Mutating a minibinder against a YlxR domain-containing protein

The target was a YlxR domain-containing protein from Chloroflexota: MSSKNKNHVPFRMCIVCREKFNQNQLLRVSFRSGYIKILPNSDDDGRGCYVCNTSKCIKGLTKQTVENGLRTGLSDVDWSRLDSQLNKLVVKAK

The starting binder was a minibinder of 63 residues: QPPPPFDFAFANRLRRIAERYFRKGGIKAAKREAERLAERAEKELGNENAGITAVLILSDLEQ

Co-folded model of the target and the binder:
């Protein structure tokens, strides 16, 4: 009878600074059904990439970086939406 | 100096509640309740990321 290790918080690599952090210190960026989601970790495992919840790393995201991390092309509209959401986070981050 | 970690249990619970209110009363209902819960979590439980969590969840619902 197997069970998952429920106490383990995996390390993930931030796609901007390329350092590893506990997953709970990262934002998960994913692309589903034609739009980008940014959530503080989602129950939805699968395709995604991670970025530090810091102004430096959030400001360092580019369209190319996100496309590379998600392995998908983004329209300028999708990128603009993501960029707008990221700016809201920079204002809130200290 | 690293940012405080996200509380995944709070984030998951807030998402479920915001989705429920969204189904009942749209984005206005979801926003009112999510912000209320996030404010309480920040002030009463020290959840420094509660406000950011609410912003992200509400932005996702509006898409």
């Amino acid at each position: 009878m197997s069970s998952k290790n429920k106490n383990h918080v995996p390390f993930r690599m931030c796609i901007v600074c390329r350092e590893k952090f506990n997953q709970n210190q990262l934002l998960r960026v994913s692309f589903r059904s034609g739009y980008i989601k940014i959530l503080p970790n989602s129950d939805d495992d699968g395709r995604g990439c991670y970025v530090c919840n810091t102004s430096k790393c959030i400001k360092g995201l580019t369209k190319q970086t996100v496309e590379n991390g998600l392995r998908t092309g983004l329209s300028d509209v999708d990128w603009s939406r993501l960029d707008s959401q990221l700016n809201k986070l920079v204002v809130k981050a200290k | 100096q690293p940012p405080p970690p996200f509380d995944f249990a709070f984030a998951n619970r807030l998402r479920r509640i915001a989705e429920r209110y969204f189904r009942k009363g749209g984005i206005k209902a979801a926003k009112r309740e999510a912000e209320r819960l996030a404010e309480r979590a920040e002030k009463e439980l020290g959840n420094e990321n509660a406000g950011i969590t609410a912003v992200l969840i509400l932005s996702d619902l509006e898409q």

At the outset, the binder's N-terminal loop lay along the target's Asn24, with Phe6 reaching toward target residues Leu26, Leu27, Pro40 and Asn53. Its first helix made polar contacts with the target's Asp43, and its third helix covered the target's Ile38, Leu89 and their neighbours. All structures and binding changes here were computed, with changes judged from each mutant's predicted interface, and none was measured.

Following the mutation of arginine 15 to aspartate, the complex was predicted to be less stable. This first-helix arginine had formed a salt bridge with the target's Asp43, and the mutant could not be placed reliably. Setting one acid opposite another probably turned attraction into repulsion. The starting design remained the current lead.

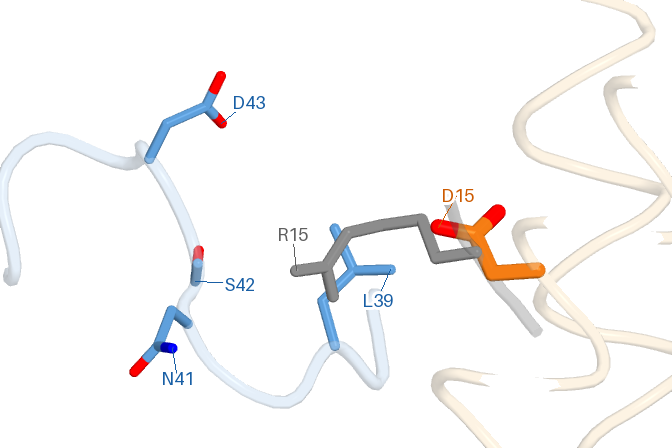
Arginine 15 to aspartate, with the old side chain in gray, the new one in orange and target residues, including Asn41 and Asp43, in blue. The close-ups each come from a single predicted structure, whose polar contacts are dashed; the text goes by what most predictions agree on, which may be fewer bonds.

With alanine 11 changed to leucine, the predicted result was essentially no change in binding. The alanine, also in the first helix, had only grazed the target's Pro40, whereas leucine rested against Pro40 and Asn41. The binder's Leu56 meanwhile lost the target's Leu39 and Pro40, so the gain may have been offset. Alanine stayed.

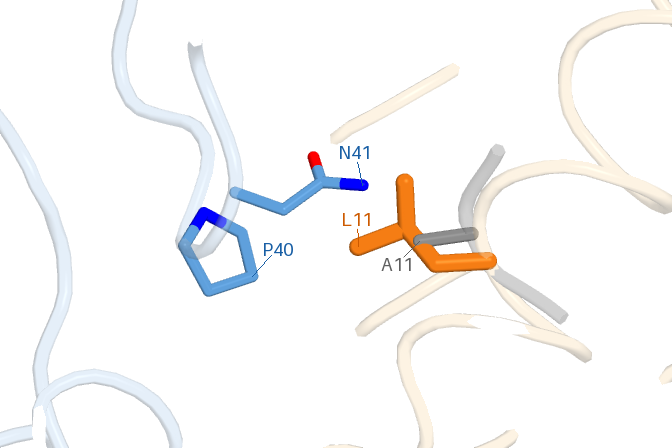
Alanine 11 to leucine beside the target's Pro40 and Asn41.

When isoleucine 52 became phenylalanine, predicted binding stayed flat. Isoleucine had leaned from the third helix onto the target's Lys92, and the ring extended that contact to Leu27, Asn53, Leu89 and Ala93. There was evidently room for a larger hydrophobic group, but filling it brought no advantage, and the mutation was dropped.

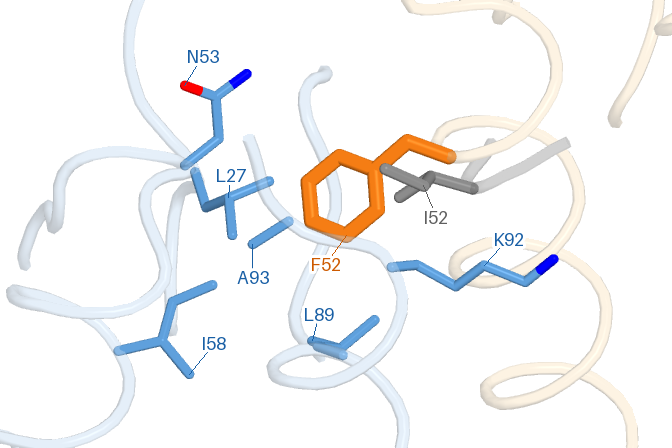
Isoleucine 52 to phenylalanine among the target's Leu27, Asn53, Leu89, Lys92 and Ala93.

Introducing proline 2 to threonine gave no real shift in predicted binding. Both residues merely brushed the target's Gln25, suggesting that this tip of the loop contributed little. Proline was retained.

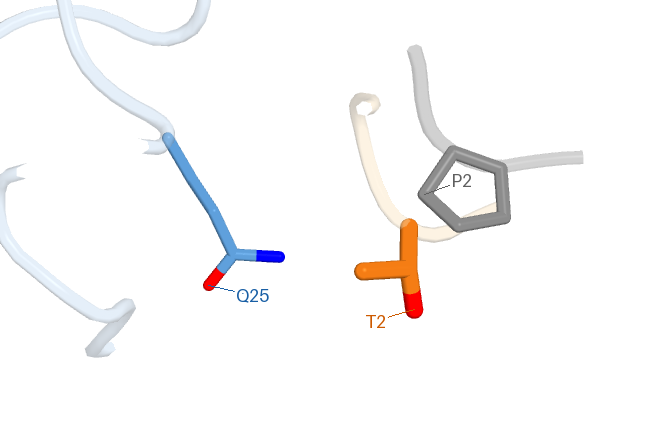
Proline 2 to threonine near the target's Gln25.

Following three mutations together, proline 3 to aspartate, leucine 56 to tyrosine and aspartate 60 to leucine, the modelled complex was far less stable. Pro3 had lightly touched the target's Gln25, Asn53 and Thr54. In the third helix, Leu56 had sat against the target's hydrophobic Ile38, Leu39, Pro40 and Leu89, and Asp60 against its Lys37. The mutant had no dependable bound position. Added loop charge, crowding by tyrosine or loss of the acid could each have contributed, and all were discarded.

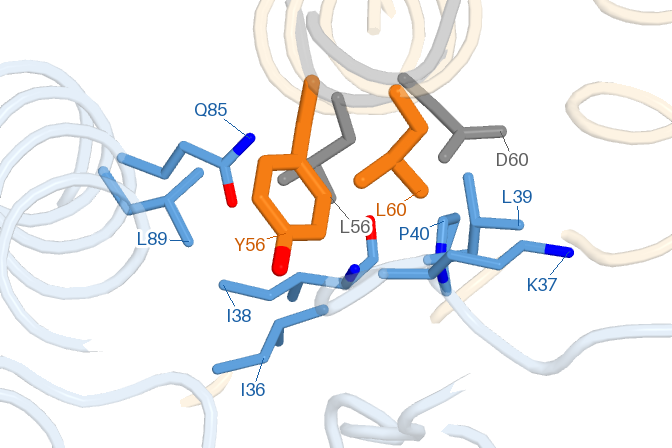
Leucine 56 to tyrosine and aspartate 60 to leucine, laid onto the earlier design's pose near the target's Lys37, Ile38, Pro40 and Leu89.

Once the binder took on leucine 45 to arginine, the result was an improvement in predicted binding. Neither residue at this second-helix position kept a steady hold on the target. A hydrogen bond appeared between the binder's Asn12 and the target's Asn41, but it had also appeared with Phe52 to no benefit, so the contacts did not explain the gain. This mutant became the current lead.

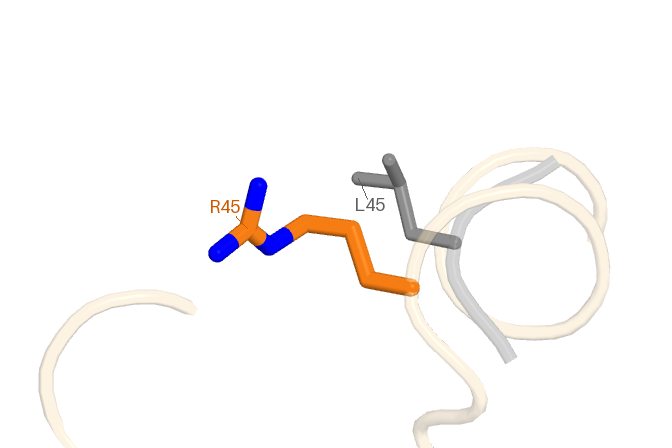
Leucine 45 to arginine, with no target residue close enough to be drawn.

When phenylalanine 6 was changed to tyrosine, predicted binding went up. Tyrosine kept the backbone-to-backbone hydrogen bond with the target's Asn24 and the contact with Asn53, while giving up Leu26, Leu27 and Pro40. The binder's Pro4 gained a backbone hydrogen bond to the target's Asn53, and its Ile52 reached Asn53 and Ala93. A more polar ring may have reseated the loop favourably along this amide-rich surface. Tyr6 joined Arg45 in the current lead.

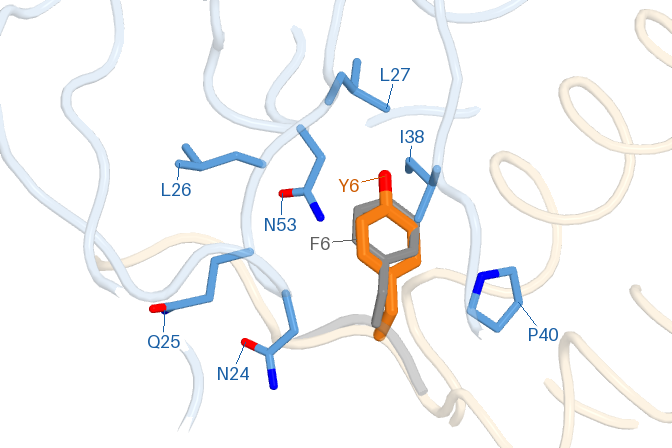
Phenylalanine 6 to tyrosine among the target's Asn24, Leu26, Leu27, Pro40 and Asn53.

Introducing aspartate 60 to glutamate brought a large decline in predicted binding. Aspartate had by then only skimmed the target's Lys37, and glutamate skimmed Lys37 and Leu39. Farther away, the binder's Pro3 lost the target's Cys52, and Pro4 lost its bond to the target's Asn53. Since the charge was unchanged, the extra length may have shifted the whole binder. Aspartate stayed.

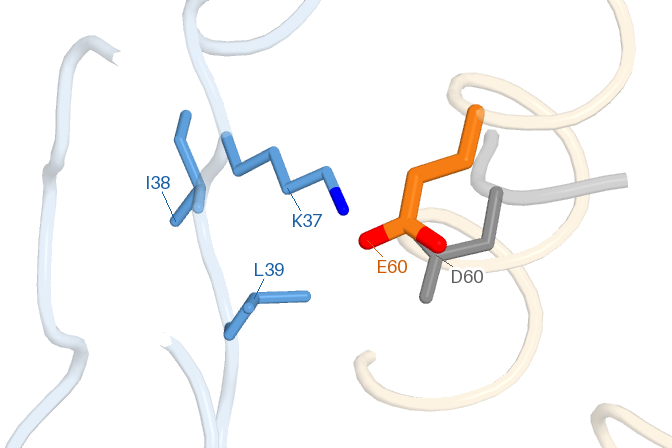
Aspartate 60 to glutamate beside the target's Lys37, Ile38 and Leu39.

Following proline 5 to aspartate, the complex was predicted to be much less stable. Both residues made only glancing contact with the target's Asn24 and Gln25, which left the loss unexplained. Proline restricts the backbone and may have held the neighbouring Tyr6 in position. The current lead kept it.

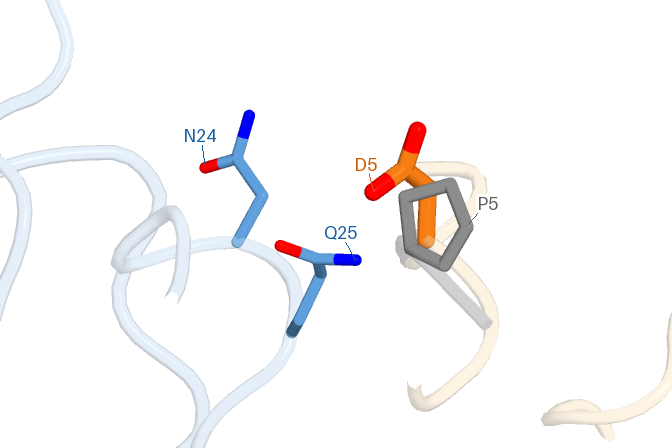
Proline 5 to aspartate near the target's Asn24 and Gln25.

With glutamine 63 changed to tyrosine, the result was a predicted loss of binding. The C-terminal glutamine had hardly met the target's Tyr35, whereas the new ring settled against it. That closer contact offered no reason for the decline, and glutamine was kept.

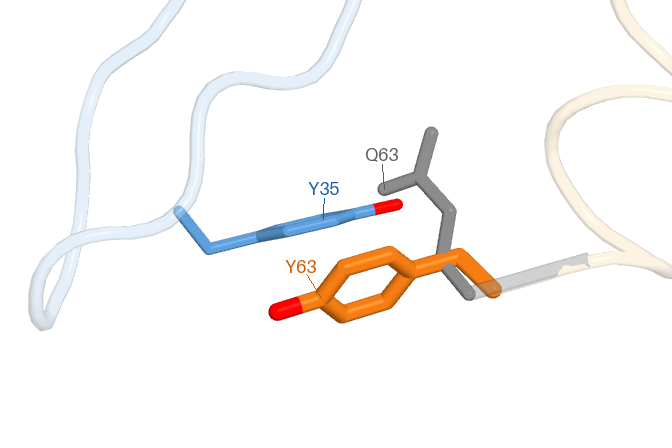
Glutamine 63 to tyrosine beside the target's Tyr35.

When proline 5 to arginine, valine 55 to leucine and glutamine 63 to valine were applied together, predicted binding fell sharply. Arg5 pressed more closely on the target's Asn24 and Gln25, and Val63 met its Tyr35 and Arg81. In the third helix, Leu55 kept the target's Lys88 and Lys92 but lost Leu89, which valine had reached. Hydrogen bonds from the binder's Pro4 and Asn49 to the target's Asn53 also vanished. Losing Pro5 was a plausible contributor, though the effects could not be separated. None was carried forward.

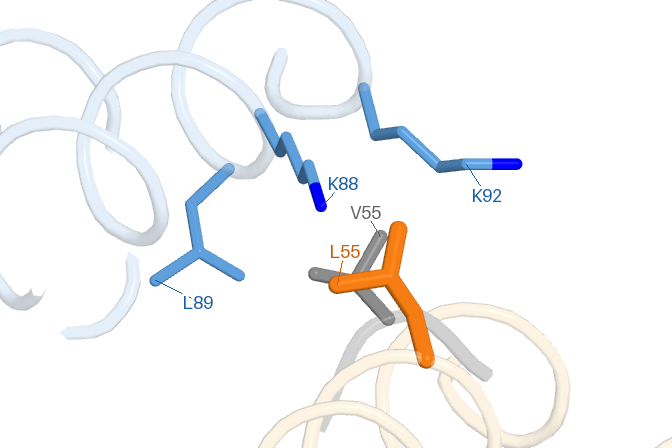
Valine 55 to leucine against the target's Lys88, Leu89 and Lys92.

Introducing glutamate 48 to serine left predicted binding about where it was. Glutamate, in the loop before the third helix, had lain against the target's Lys94, and serine made no lasting contact. Despite the opposite charges, that pairing seemed dispensable. The current lead was unchanged.

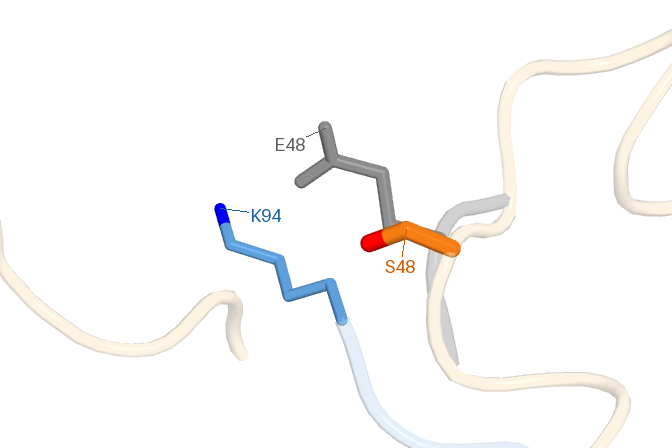
Glutamate 48 to serine near the target's Lys94.

Following proline 4 to glutamine, alanine 11 to tyrosine and glutamate 48 to proline, the modelled complex was more stable. Gln4 preserved the backbone hydrogen bond to the target's Asn53, Tyr11 reached its Ile38 where alanine had no steady partner, and Pro48 only grazed its Lys94. The binder's Pro5 and Tyr6 closed onto the target's Gln25, and Tyr6 gained a hydrogen bond to the backbone of the target's Leu26. Covering Ile38 and tightening the loop could both have helped, but no mutation could be credited alone. All three entered the current lead.

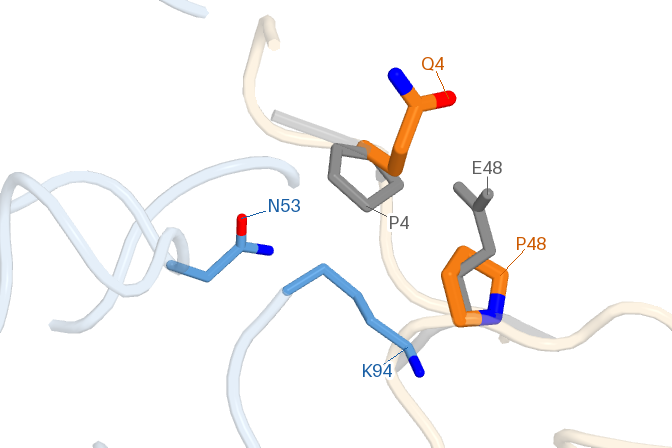
Proline 4 to glutamine and glutamate 48 to proline, with the target's Asn53 and Lys94.

With isoleucine 52 shortened to valine, the result was weaker predicted binding. Valine kept the target's Leu89 and Ala93 and touched Lys92, but no longer reached Asn53. The binder's Tyr6 also lost the target's Gln25, and its Phe8 lost Ile38. Since phenylalanine had been tolerated earlier, this position seemed to need at least the bulk of isoleucine, which stayed.

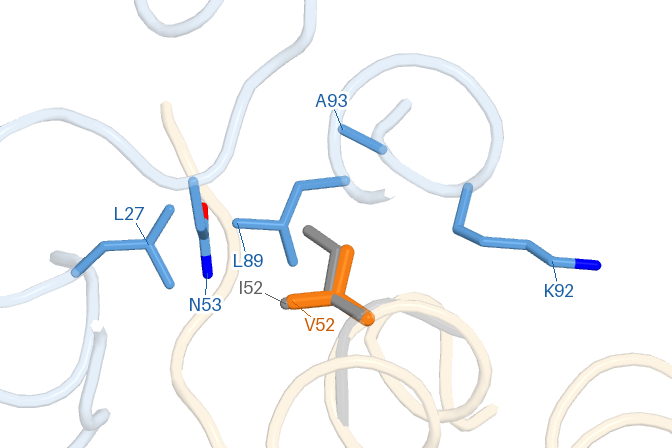
Isoleucine 52 to valine among the target's Asn53, Leu89, Lys92 and Ala93.

When proline 3 to asparagine, tyrosine 6 to lysine and glutamine 63 to alanine were combined, predicted binding dropped steeply. Pro3 had nestled among the target's Phe21, Gln25, Cys52 and Thr54, with a backbone hydrogen bond to Gln25. Tyr6 had spanned the target's Asn24, Gln25, Leu26, Ile38 and Asn53, while Gln63 had no steady partner. No trustworthy arrangement emerged for the mutant. Removing both loop rings was the likelier cause, and the set was rejected.

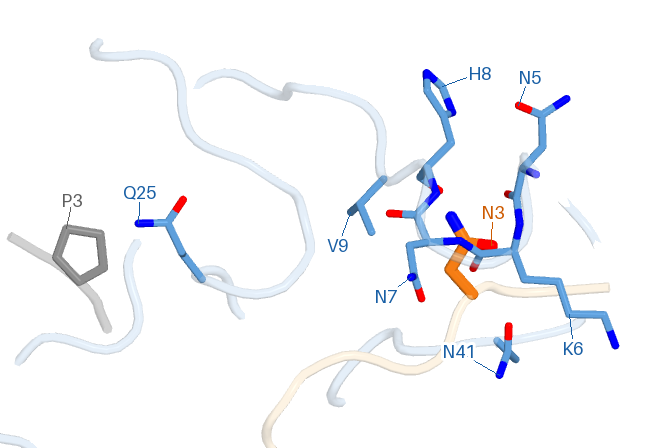
Proline 3 to asparagine, laid onto the earlier design's pose, with target residues including Asn7, His8, Val9 and Gln25.

Introducing glutamine 4 to alanine produced no appreciable shift in predicted binding. Alanine made the same backbone hydrogen bond to the target's Asn53 that glutamine and proline had made, so the side chain apparently mattered little. Glutamine remained.

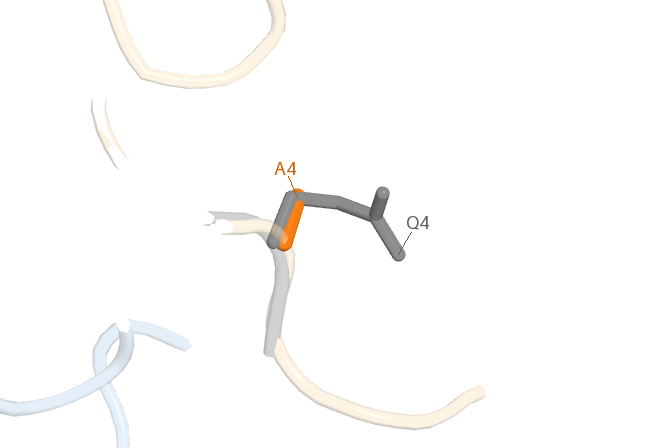
Glutamine 4 to alanine, with no target residue near enough to appear.

Following phenylalanine 8 to serine, the complex was predicted to be about equally stable. This first-helix ring had rested on the target's Asn24 and Ile38, and serine held neither. The binder's Tyr6, Tyr11 and Leu56 also covered Ile38, perhaps making the ring redundant. The current lead kept phenylalanine.

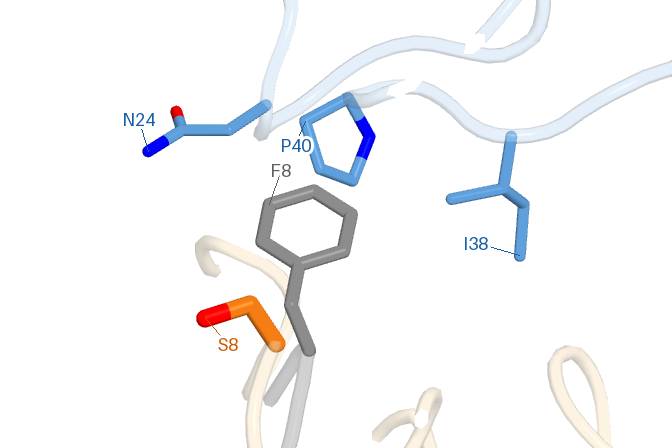
Phenylalanine 8 to serine near the target's Asn24, Ile38 and Pro40.

With proline 3 changed to glutamate, the result was a large predicted loss of binding, and the mutant could not be positioned with confidence. Proline's compact, nonpolar ring had fitted against the target's Phe21, Gln25, Cys52 and Thr54, a setting probably ill suited to a flexible, charged side chain. This agreed with the losses in the combinations carrying aspartate or asparagine here. Proline stayed.

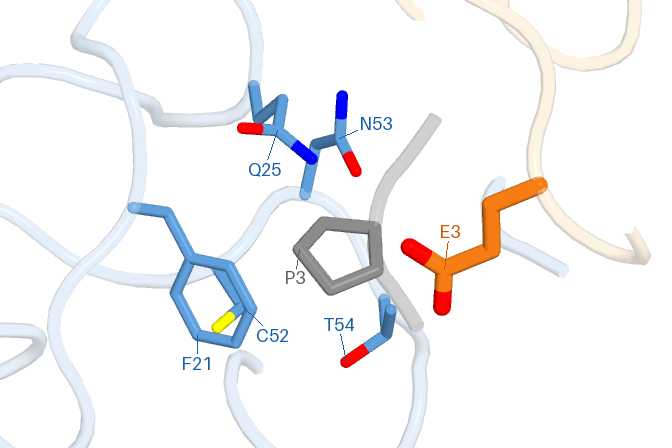
Proline 3 to glutamate, laid onto the earlier design's pose among the target's Phe21, Gln25, Cys52 and Thr54.

The best design overall carried Gln4, Tyr6, Tyr11, Arg45 and Pro48, and was predicted to bind far better than the start, with a confidently modelled interface: QPPQPYDFAFYNRLRRIAERYFRKGGIKAAKREAERLAERAEKERGNPNAGITAVLILSDLEQ

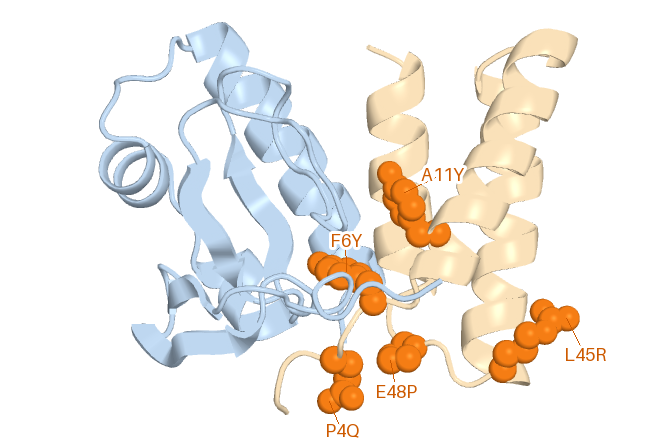
The whole final complex, with the target in pale blue, the binder in pale orange and the side chains that differ from the start as orange spheres.

For this target, the predictions favoured a proline-rich loop laid along its Asn24, Gln25 and Asn53. The binder's Pro3 fitted beside the target's Phe21 and Cys52, Pro5 probably stiffened the chain, and position 4 needed only to offer its backbone. Tyrosine was preferred to phenylalanine at position 6, where it combined ring contact with a hydrogen bond to the target's Leu26 backbone.

They also favoured a hydrophobic third-helix face against the target's Leu89 and its surroundings, with at least isoleucine's bulk at binder position 52. Val55 and Leu56 completed that face, though neither was tested alone. The short acid Asp60 ended in a salt bridge with the target's Lys37, while the binder's Glu42, Asn49 and Ser59 made untested polar contacts with the target's Lys94, Asn53 and Gln85, respectively. Arg45 helped without any steady contact, and binder positions 2, 4, 8 and 48 tolerated change.

The predictions argued against replacing the binder's Pro3 or Pro5, particularly with an acid, and against aspartate at 15, valine at 52, glutamate at 60 and tyrosine at 63. Extra bulk that merely touched more of the target was not enough to improve predicted binding.